# Reading a nanobody interface on a YlxR domain-containing protein

A methionine on a helix of the target, a YlxR domain-containing protein from Sebaldella, lies among leucines from the binding loops (CDRs) of the starting nanobody. All structures and outcomes here come from computational prediction, and none has been confirmed by experiment.

Target: MPERMCMICKKRSEKQNLFRFSSVDGRYLYDKKQKIQSRGFYLCDNPACLNALSKHKKVKVEADELIKILNVLKKKNKDILDILKTMRGSENLVYGMEENMEAMKKGRVKLIVVPADIKKNHMIELETLCERHKVKKIVTGKREDLEKIFERNLNIVGIMNKRAIEGIMKKLEVTDEST

Starting nanobody: EVQLLESGGGLVQAGDSLRLSCAASGRTAQILLMGWFRQAPGKEREFVAAINLLLDKTYYADSVKGRFTISRDNAKNTVYLQMNSLKPEDTAIYYCAANELTLRPIGLRPESYDYWGQGTQVTVSS

Predicted starting complex, target first:
Amino acid sequence: MPERMCMICKKRSEKQNLFRFSSVDGRYLYDKKQKIQSRGFYLCDNPACLNALSKHKKVKVEADELIKILNVLKKKNKDILDILKTMRGSENLVYGMEENMEAMKKGRVKLIVVPADIKKNHMIELETLCERHKVKKIVTGKREDLEKIFERNLNIVGIMNKRAIEGIMKKLEVTDEST
Amino acid sequence: EVQLLESGGGLVQAGDSLRLSCAASGRTAQILLMGWFRQAPGKEREFVAAINLLLDKTYYADSVKGRFTISRDNAKNTVYLQMNSLKPEDTAIYYCAANELTLRPIGLRPESYDYWGQGTQVTVSS
């Protein structure tokens, strides 16, 4: 698959990992299926890039189209947080960075949820352990969202329960073009 | 970052079996779906089978259900496609493909896959 560059942050990714906007009748529209044969550009899923696009001096995208992207990002974040909230107080979760690092080493955690505003040094440490122990990570939300849900100071949540992982994966999966 | 290498293709007769392998190397921890597509001459690339590496859930195209089985060896970062009861219409270049866990929509269409192998030819004669 060809690579494309996010117009804002300039990072390169495969085009299917980017939001595409295509020019139709002189306006840029969100091209969900990336099949419109016209001029366009790509945007990554970083909310900071969406915010910068909304204020871009040269490229004008109407608010309605920007709201479509915002809603996609917020809906997936909310869905994941809602699932985590329903598991509050259960034995299915591991709370905190130190506890999750130990659980990953023991093979008890296969998926972690990491807030997007986690400190860089913590992310580097987590990514090293995730690679070593084959742990998947979801980067979404903010630290305060997790702290509010779990009513404690908290930076990451690990998930041990297979059914909980299945629930999260269902919220992330999109079947074919009918969706 | 991730490289995929297919092997196991070849020429066989209708009714025979063949096993394809795809080895992943590089930074593989975030690979979520890994699987196979095929492309016959003059046709579009089509989905064959995939496995979700977090859940071990498998997916098959209707045309191969019951005949093909996808599996994996987690220790070797390798996915296998066991192809039984091969038919001439299974003749194609078979491509290994993989994607990473993201918040973006995850599907079985080629557009959802980040990494692709170079392909291995499977030819089924009458």

Numbering is sequential along each chain, and every mutation is in the binder.

## CDR3 and a neighboring CDR2 position

What does E111->D in CDR3 do? It is predicted to be neutral and is not kept. Glutamate grazes target M1, Q16 and K35, while the shorter aspartate rests against K33 and K35 for no evident gain.

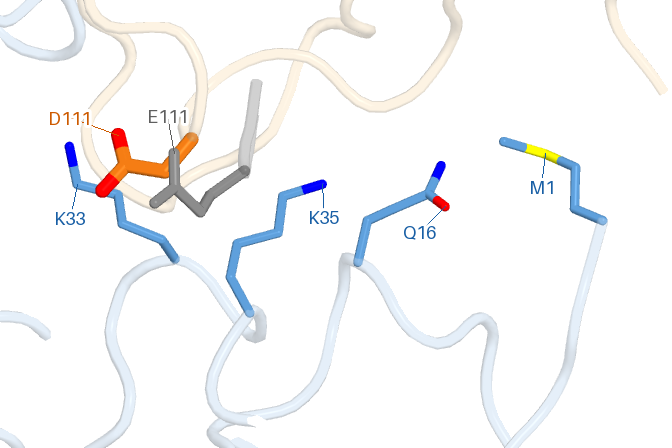
E111->D near target M1, Q16, K33 and K35, with the old side chain gray, the new one orange and target residues blue. The close-ups each come from a single predicted structure, whose polar contacts are dashed; a bond that most other predictions lack is treated as absent in the text.

What if G107->T accompanies E111->D? The pair is predicted to boost binding and becomes the running best. The contacts do not explain why: position 107 loses a faint touch on target V174, and binder R109 nears the like-charged target K33. Since D111 alone is neutral, threonine seems to make the difference, perhaps by stiffening the loop.

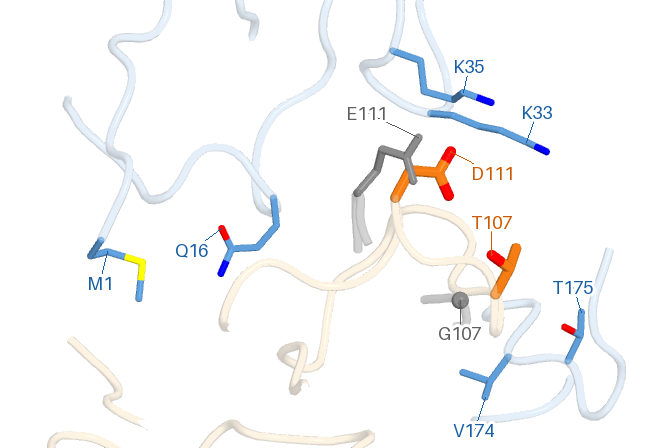
G107->T and E111->D with target K33, K35, V174 and T175.

How does CDR3 respond to T102->G, L108->G and D111->E? This mutant is strongly disfavored by the calculation and has no reliable pose. It removes the leucine that lies against target D176, and two glycines may loosen the loop, but no mutation can be singled out.

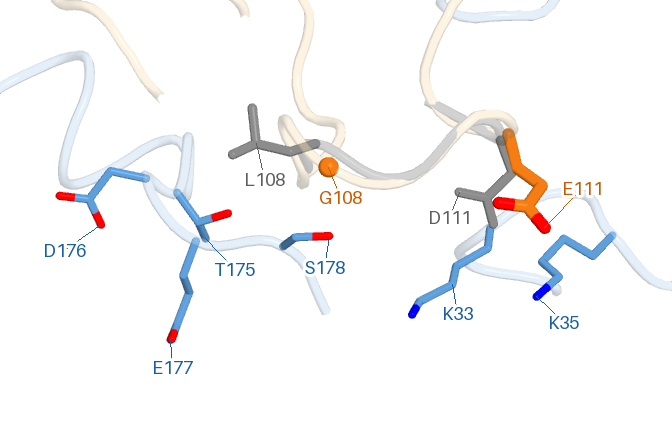
D111->E and L108->G, laid onto the earlier pose, near target K33, K35 and D176.

What follows from N52->Q in CDR2 with E100->F and T102->G in CDR3? The mutant is predicted to bind more weakly. The longer Q52 gains a hydrogen bond to target E173. F100 lies against target E14 and Q16, removing a repulsion from the former but also a hydrogen bond to the latter. Position 102 stays peripheral, while binder L103 loses its backbone bond to target K76.

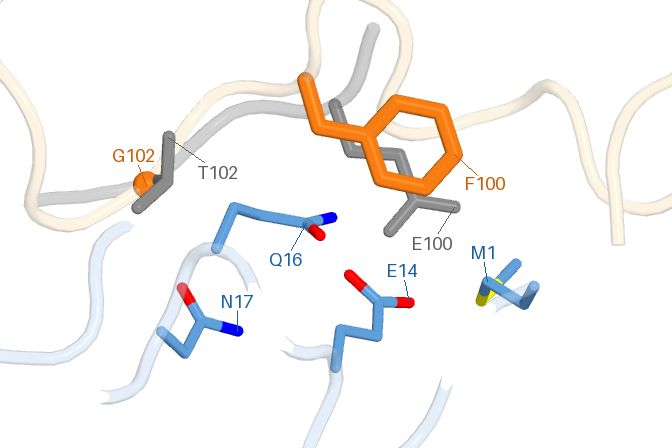
E100->F and T102->G beside target E14, Q16 and N17.

How do T102->G and P105->T fare together? They are predicted to diminish binding greatly. P105 rests on target K32, whereas threonine only brushes N17 and T175. The binder shifts, with CDR3 bonding to target D45, and loses the hydrophobic contacts of its L32 with target M169 and its L55 with target I165.

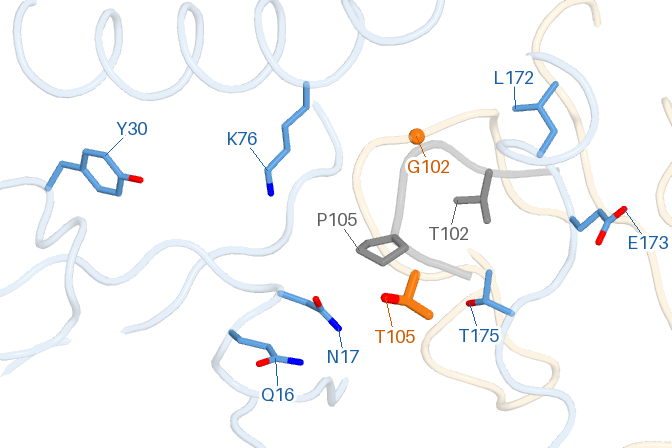
P105->T and T102->G with target N17, K76, L172 and T175.

And P105->T alone? It too is predicted to be highly deleterious. The binder adopts a different pose, where threonine merely skims target K76 and T175. In this sequence, proline's rigid ring may help hold the loop's shape.

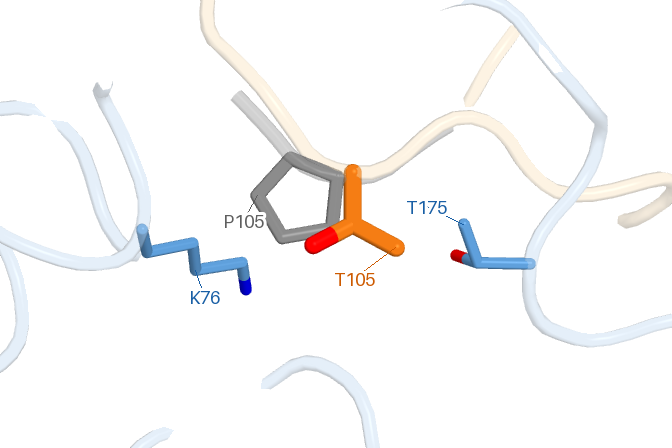
P105->T near target K76 and T175, with the old binder laid onto the new pose.

## CDR1, CDR2 and the flanks of CDR3

What happens with A29->H and Q30->F in CDR1, plus L108->R in CDR3? Predicted binding is far weaker, and no dependable pose emerges. The small A29 makes backbone hydrogen bonds to target E131 and K136, and Q30 bonds to the backbone of target V135 and K137. Histidine may crowd this close approach and a phenyl ring cannot replace those bonds, though changing L108 beside target D176 may also matter.

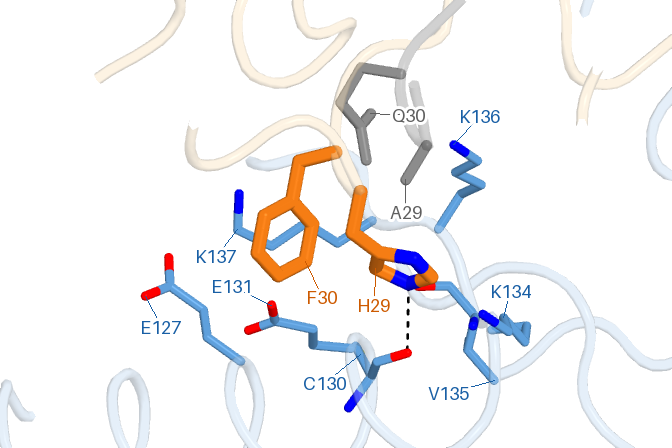
A29->H and Q30->F with target E131, V135, K136 and K137.

How does CDR2 take L55->F? The calculation strongly disfavors it and finds no convincing pose. Leucine nestles against K162, I165, E166 and M169 along one face of a target helix. Phenylalanine is also hydrophobic, so its size and shape are the likely problem.

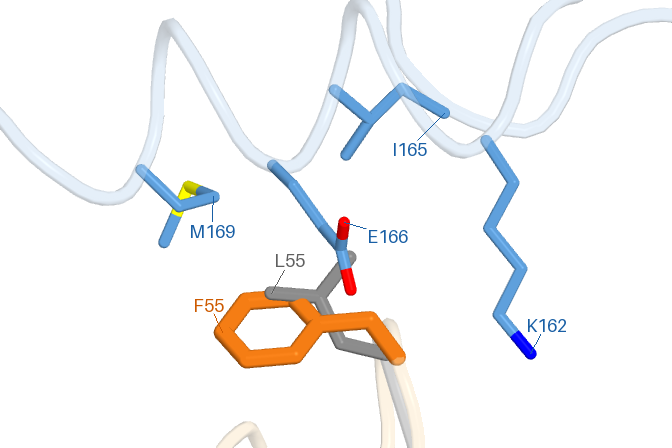
L55->F against target K162, I165, E166 and M169.

Does D114->S, near the end of CDR3, matter? Predicted binding is about the same, and the running best stands. Aspartate grazes target Q16, while serine and binder Y115 settle against target E14. Removing a charge may ease that approach, but binder L103 loses its backbone bond to target K76.

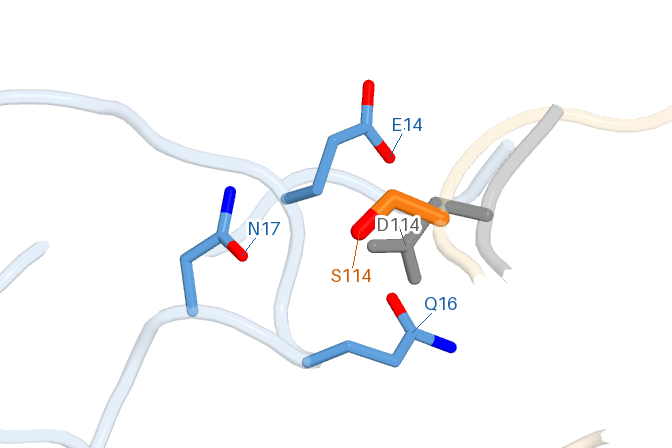
D114->S beside target E14, Q16 and N17.

What about three amides in CDR3, T102->Q, L108->N and D114->Q? This mutant is predicted to bind far more weakly. None of the new side chains keeps a steady contact, so the packing of L108 on target D176 goes unreplaced. The pose shifts, and binder L54 also parts from target L111.

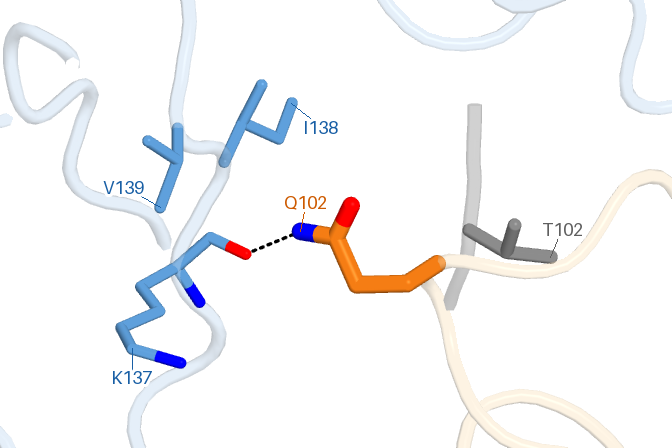
T102->Q near target K137, I138 and V139, with the old binder laid onto the new pose.

What is the effect of Q30->R in CDR1? It is predicted to diminish binding sharply. Glutamine's bonds to the target backbone give way to glancing contacts with target V139 and T140, and binder T28 and A29 lose their backbone bonds to target E131 as the pose moves. A long, positive side chain probably suits this lysine-rich stretch poorly.

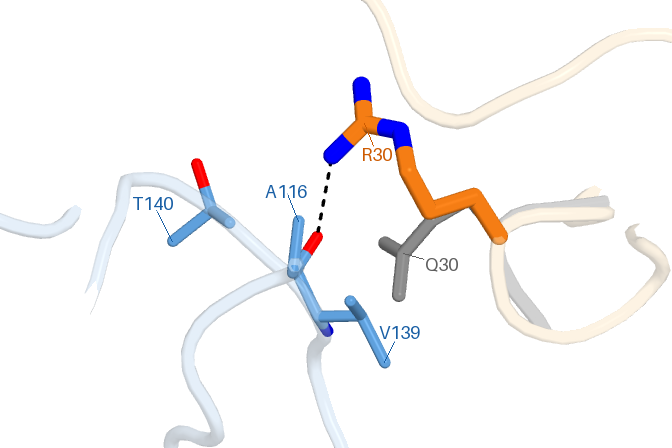
Q30->R near target A116, V139 and T140, with the old binder laid onto the new pose.

How does E100->I in CDR3 compare? It is heavily disfavored by the calculation. Glutamate hydrogen-bonds to target Q16 despite sitting near the negative E14, whereas isoleucine finds no lasting partner in a shifted pose. Removing a repulsion apparently does not guarantee a gain.

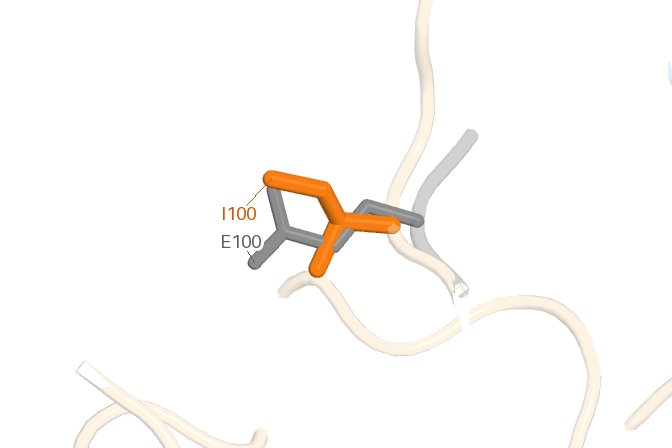
E100->I, with the old binder laid onto the new pose and no target residue close enough to draw.

## The middle of CDR3 and the other loops

What comes of Q30->N, N52->Q and P105->T, one in each CDR? The combination is predicted to bind more tightly and becomes the running best. N30 keeps the bond to the backbone of target K137, and Q52 reaches target E173 where asparagine has no steady partner. T105 trades proline's contact with target K32 for hydrogen bonds to D45 and K76 and packing against V174. Given its poor showing alone, threonine's effect appears to depend on the accompanying mutations, and none of the three earns sole credit.

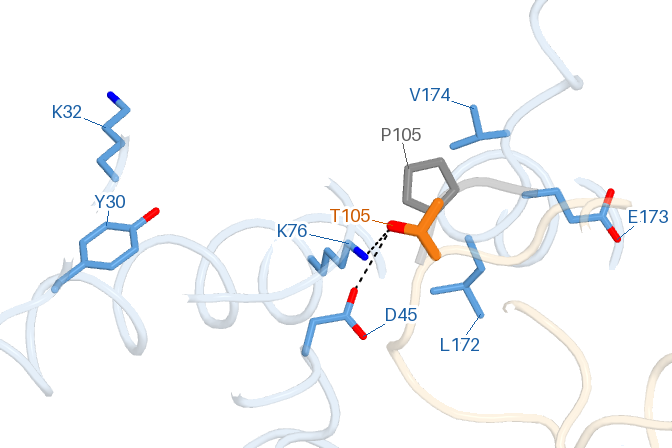
P105->T among target K32, D45, K76 and V174.

What does L103->M in CDR3 do on this background? It is predicted to be beneficial and joins the running best. Leucine touches target T140 and makes a backbone bond to K76, while methionine lies among target K76, N77, I80, I138, T140 and L172. Its longer, flexible chain probably fills this partly hydrophobic pocket more fully.

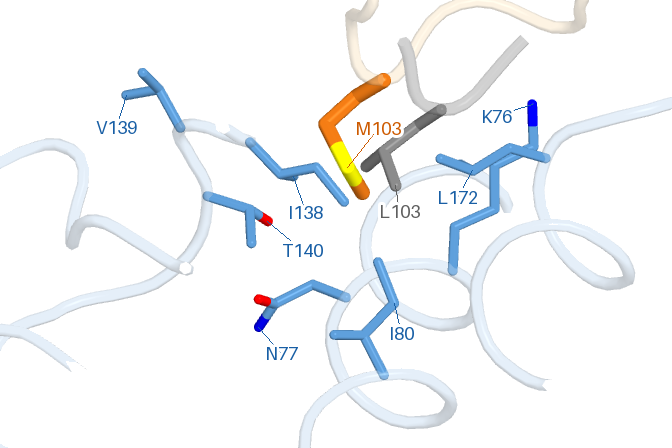
L103->M among target K76, N77, I80, I138, T140 and L172.

How do E100->F, T102->G and M103->L fare? Together they are predicted to be severely deleterious, leaving no trustworthy pose. E100 and T102 now have little contact with the target, while M103 occupies the pocket. Reverting it likely contributes, but the other mutations may too.

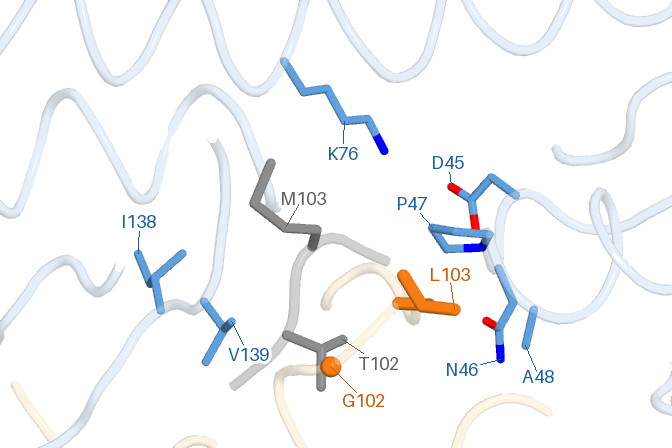
M103->L and T102->G, laid onto the earlier pose, near target D45, K76 and I138.

And T102->G by itself? The calculation disfavors it. Both residues only brush target L172, although binder framework residue N74 loses a backbone bond to target K134. Threonine may serve mainly to restrain the loop.

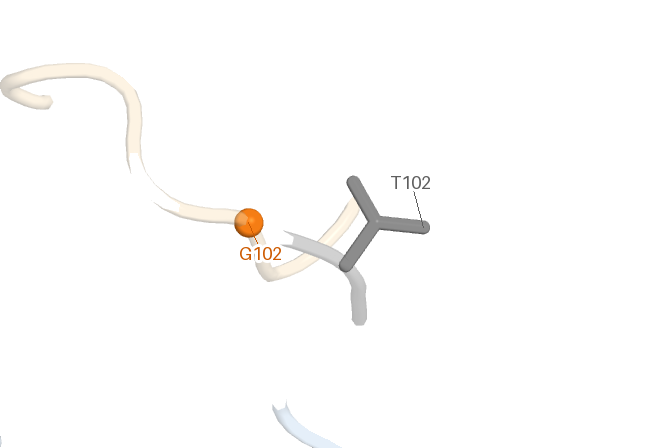
T102->G, with no target residue close enough to draw.

How does CDR1 respond to A29->T? The mutant is predicted to bind much more weakly. Threonine presses on target C130 and E131 and keeps the backbone bond to K136, but loses alanine's bond to E131. Binder T28 loses its backbone bond there too, and binder R27 its salt bridge to target E127. The branched side chain may push the loop off the helix.

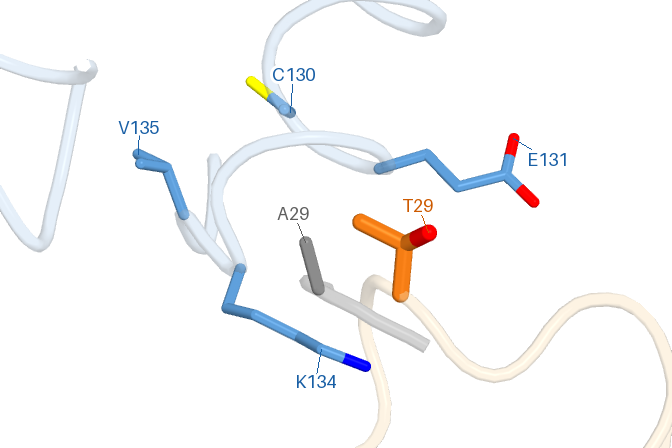
A29->T beside target C130, E131, K134 and V135.

What results from L55->V in CDR2 with R104->Y in CDR3? The pair is predicted to diminish binding greatly, with no reliable pose. Valine may be too short to span the target helix from K162 to M169. Tyrosine removes a positive charge near target K11 but may disturb arginine's contact with N46. The two effects cannot be separated.

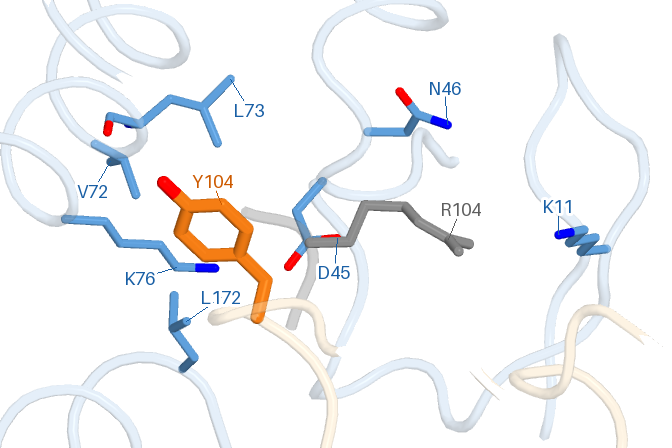
R104->Y, laid onto the earlier pose, near target K11, D45 and N46.

## The whole interface

The best design overall carries Q30->N, N52->Q, L103->M, P105->T, G107->T and E111->D, and is predicted to bind far more tightly than the start.

Its sequence: EVQLLESGGGLVQAGDSLRLSCAASGRTANILLMGWFRQAPGKEREFVAAIQLLLDKTYYADSVKGRFTISRDNAKNTVYLQMNSLKPEDTAIYYCAANELTMRTITLRPDSYDYWGQGTQVTVSS

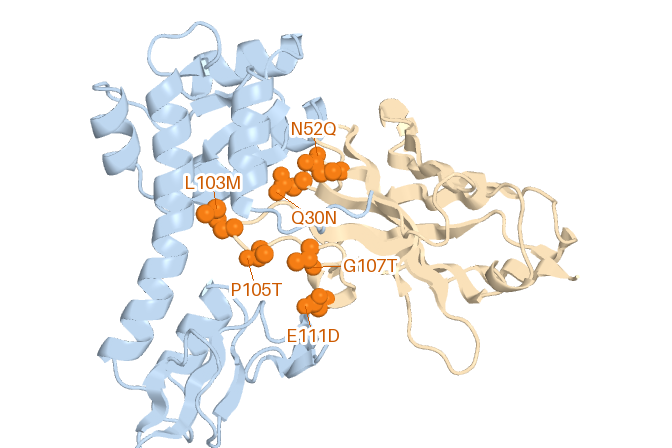
The whole complex, with the target pale blue, the binder pale orange and the side chains that differ from the start as orange spheres.

The predictions favor a CDR1 that lies close enough to hydrogen-bond with target E131, K136 and K137, using a small alanine at 29 and an amide at 30. Around target M169 they favor hydrophobic packing, supplied by binder L32, L54, L55 and L101, although only L55 is varied here.

In CDR3, they favor methionine at 103 for the pocket lined by target I80, I138 and L172, and threonine over glycine at 102 and, alongside D111, at 107. Binder T105, bonded to target D45 and K76, is favored in the company of N30 and of Q52, which reaches target E173. Positions 111 and 114 tolerate the small polar replacements tried singly.

The calculations argue against added bulk at 29, arginine at 30, phenylalanine at 55, isoleucine at 100, glycine at 102, and threonine at 105 without its partners.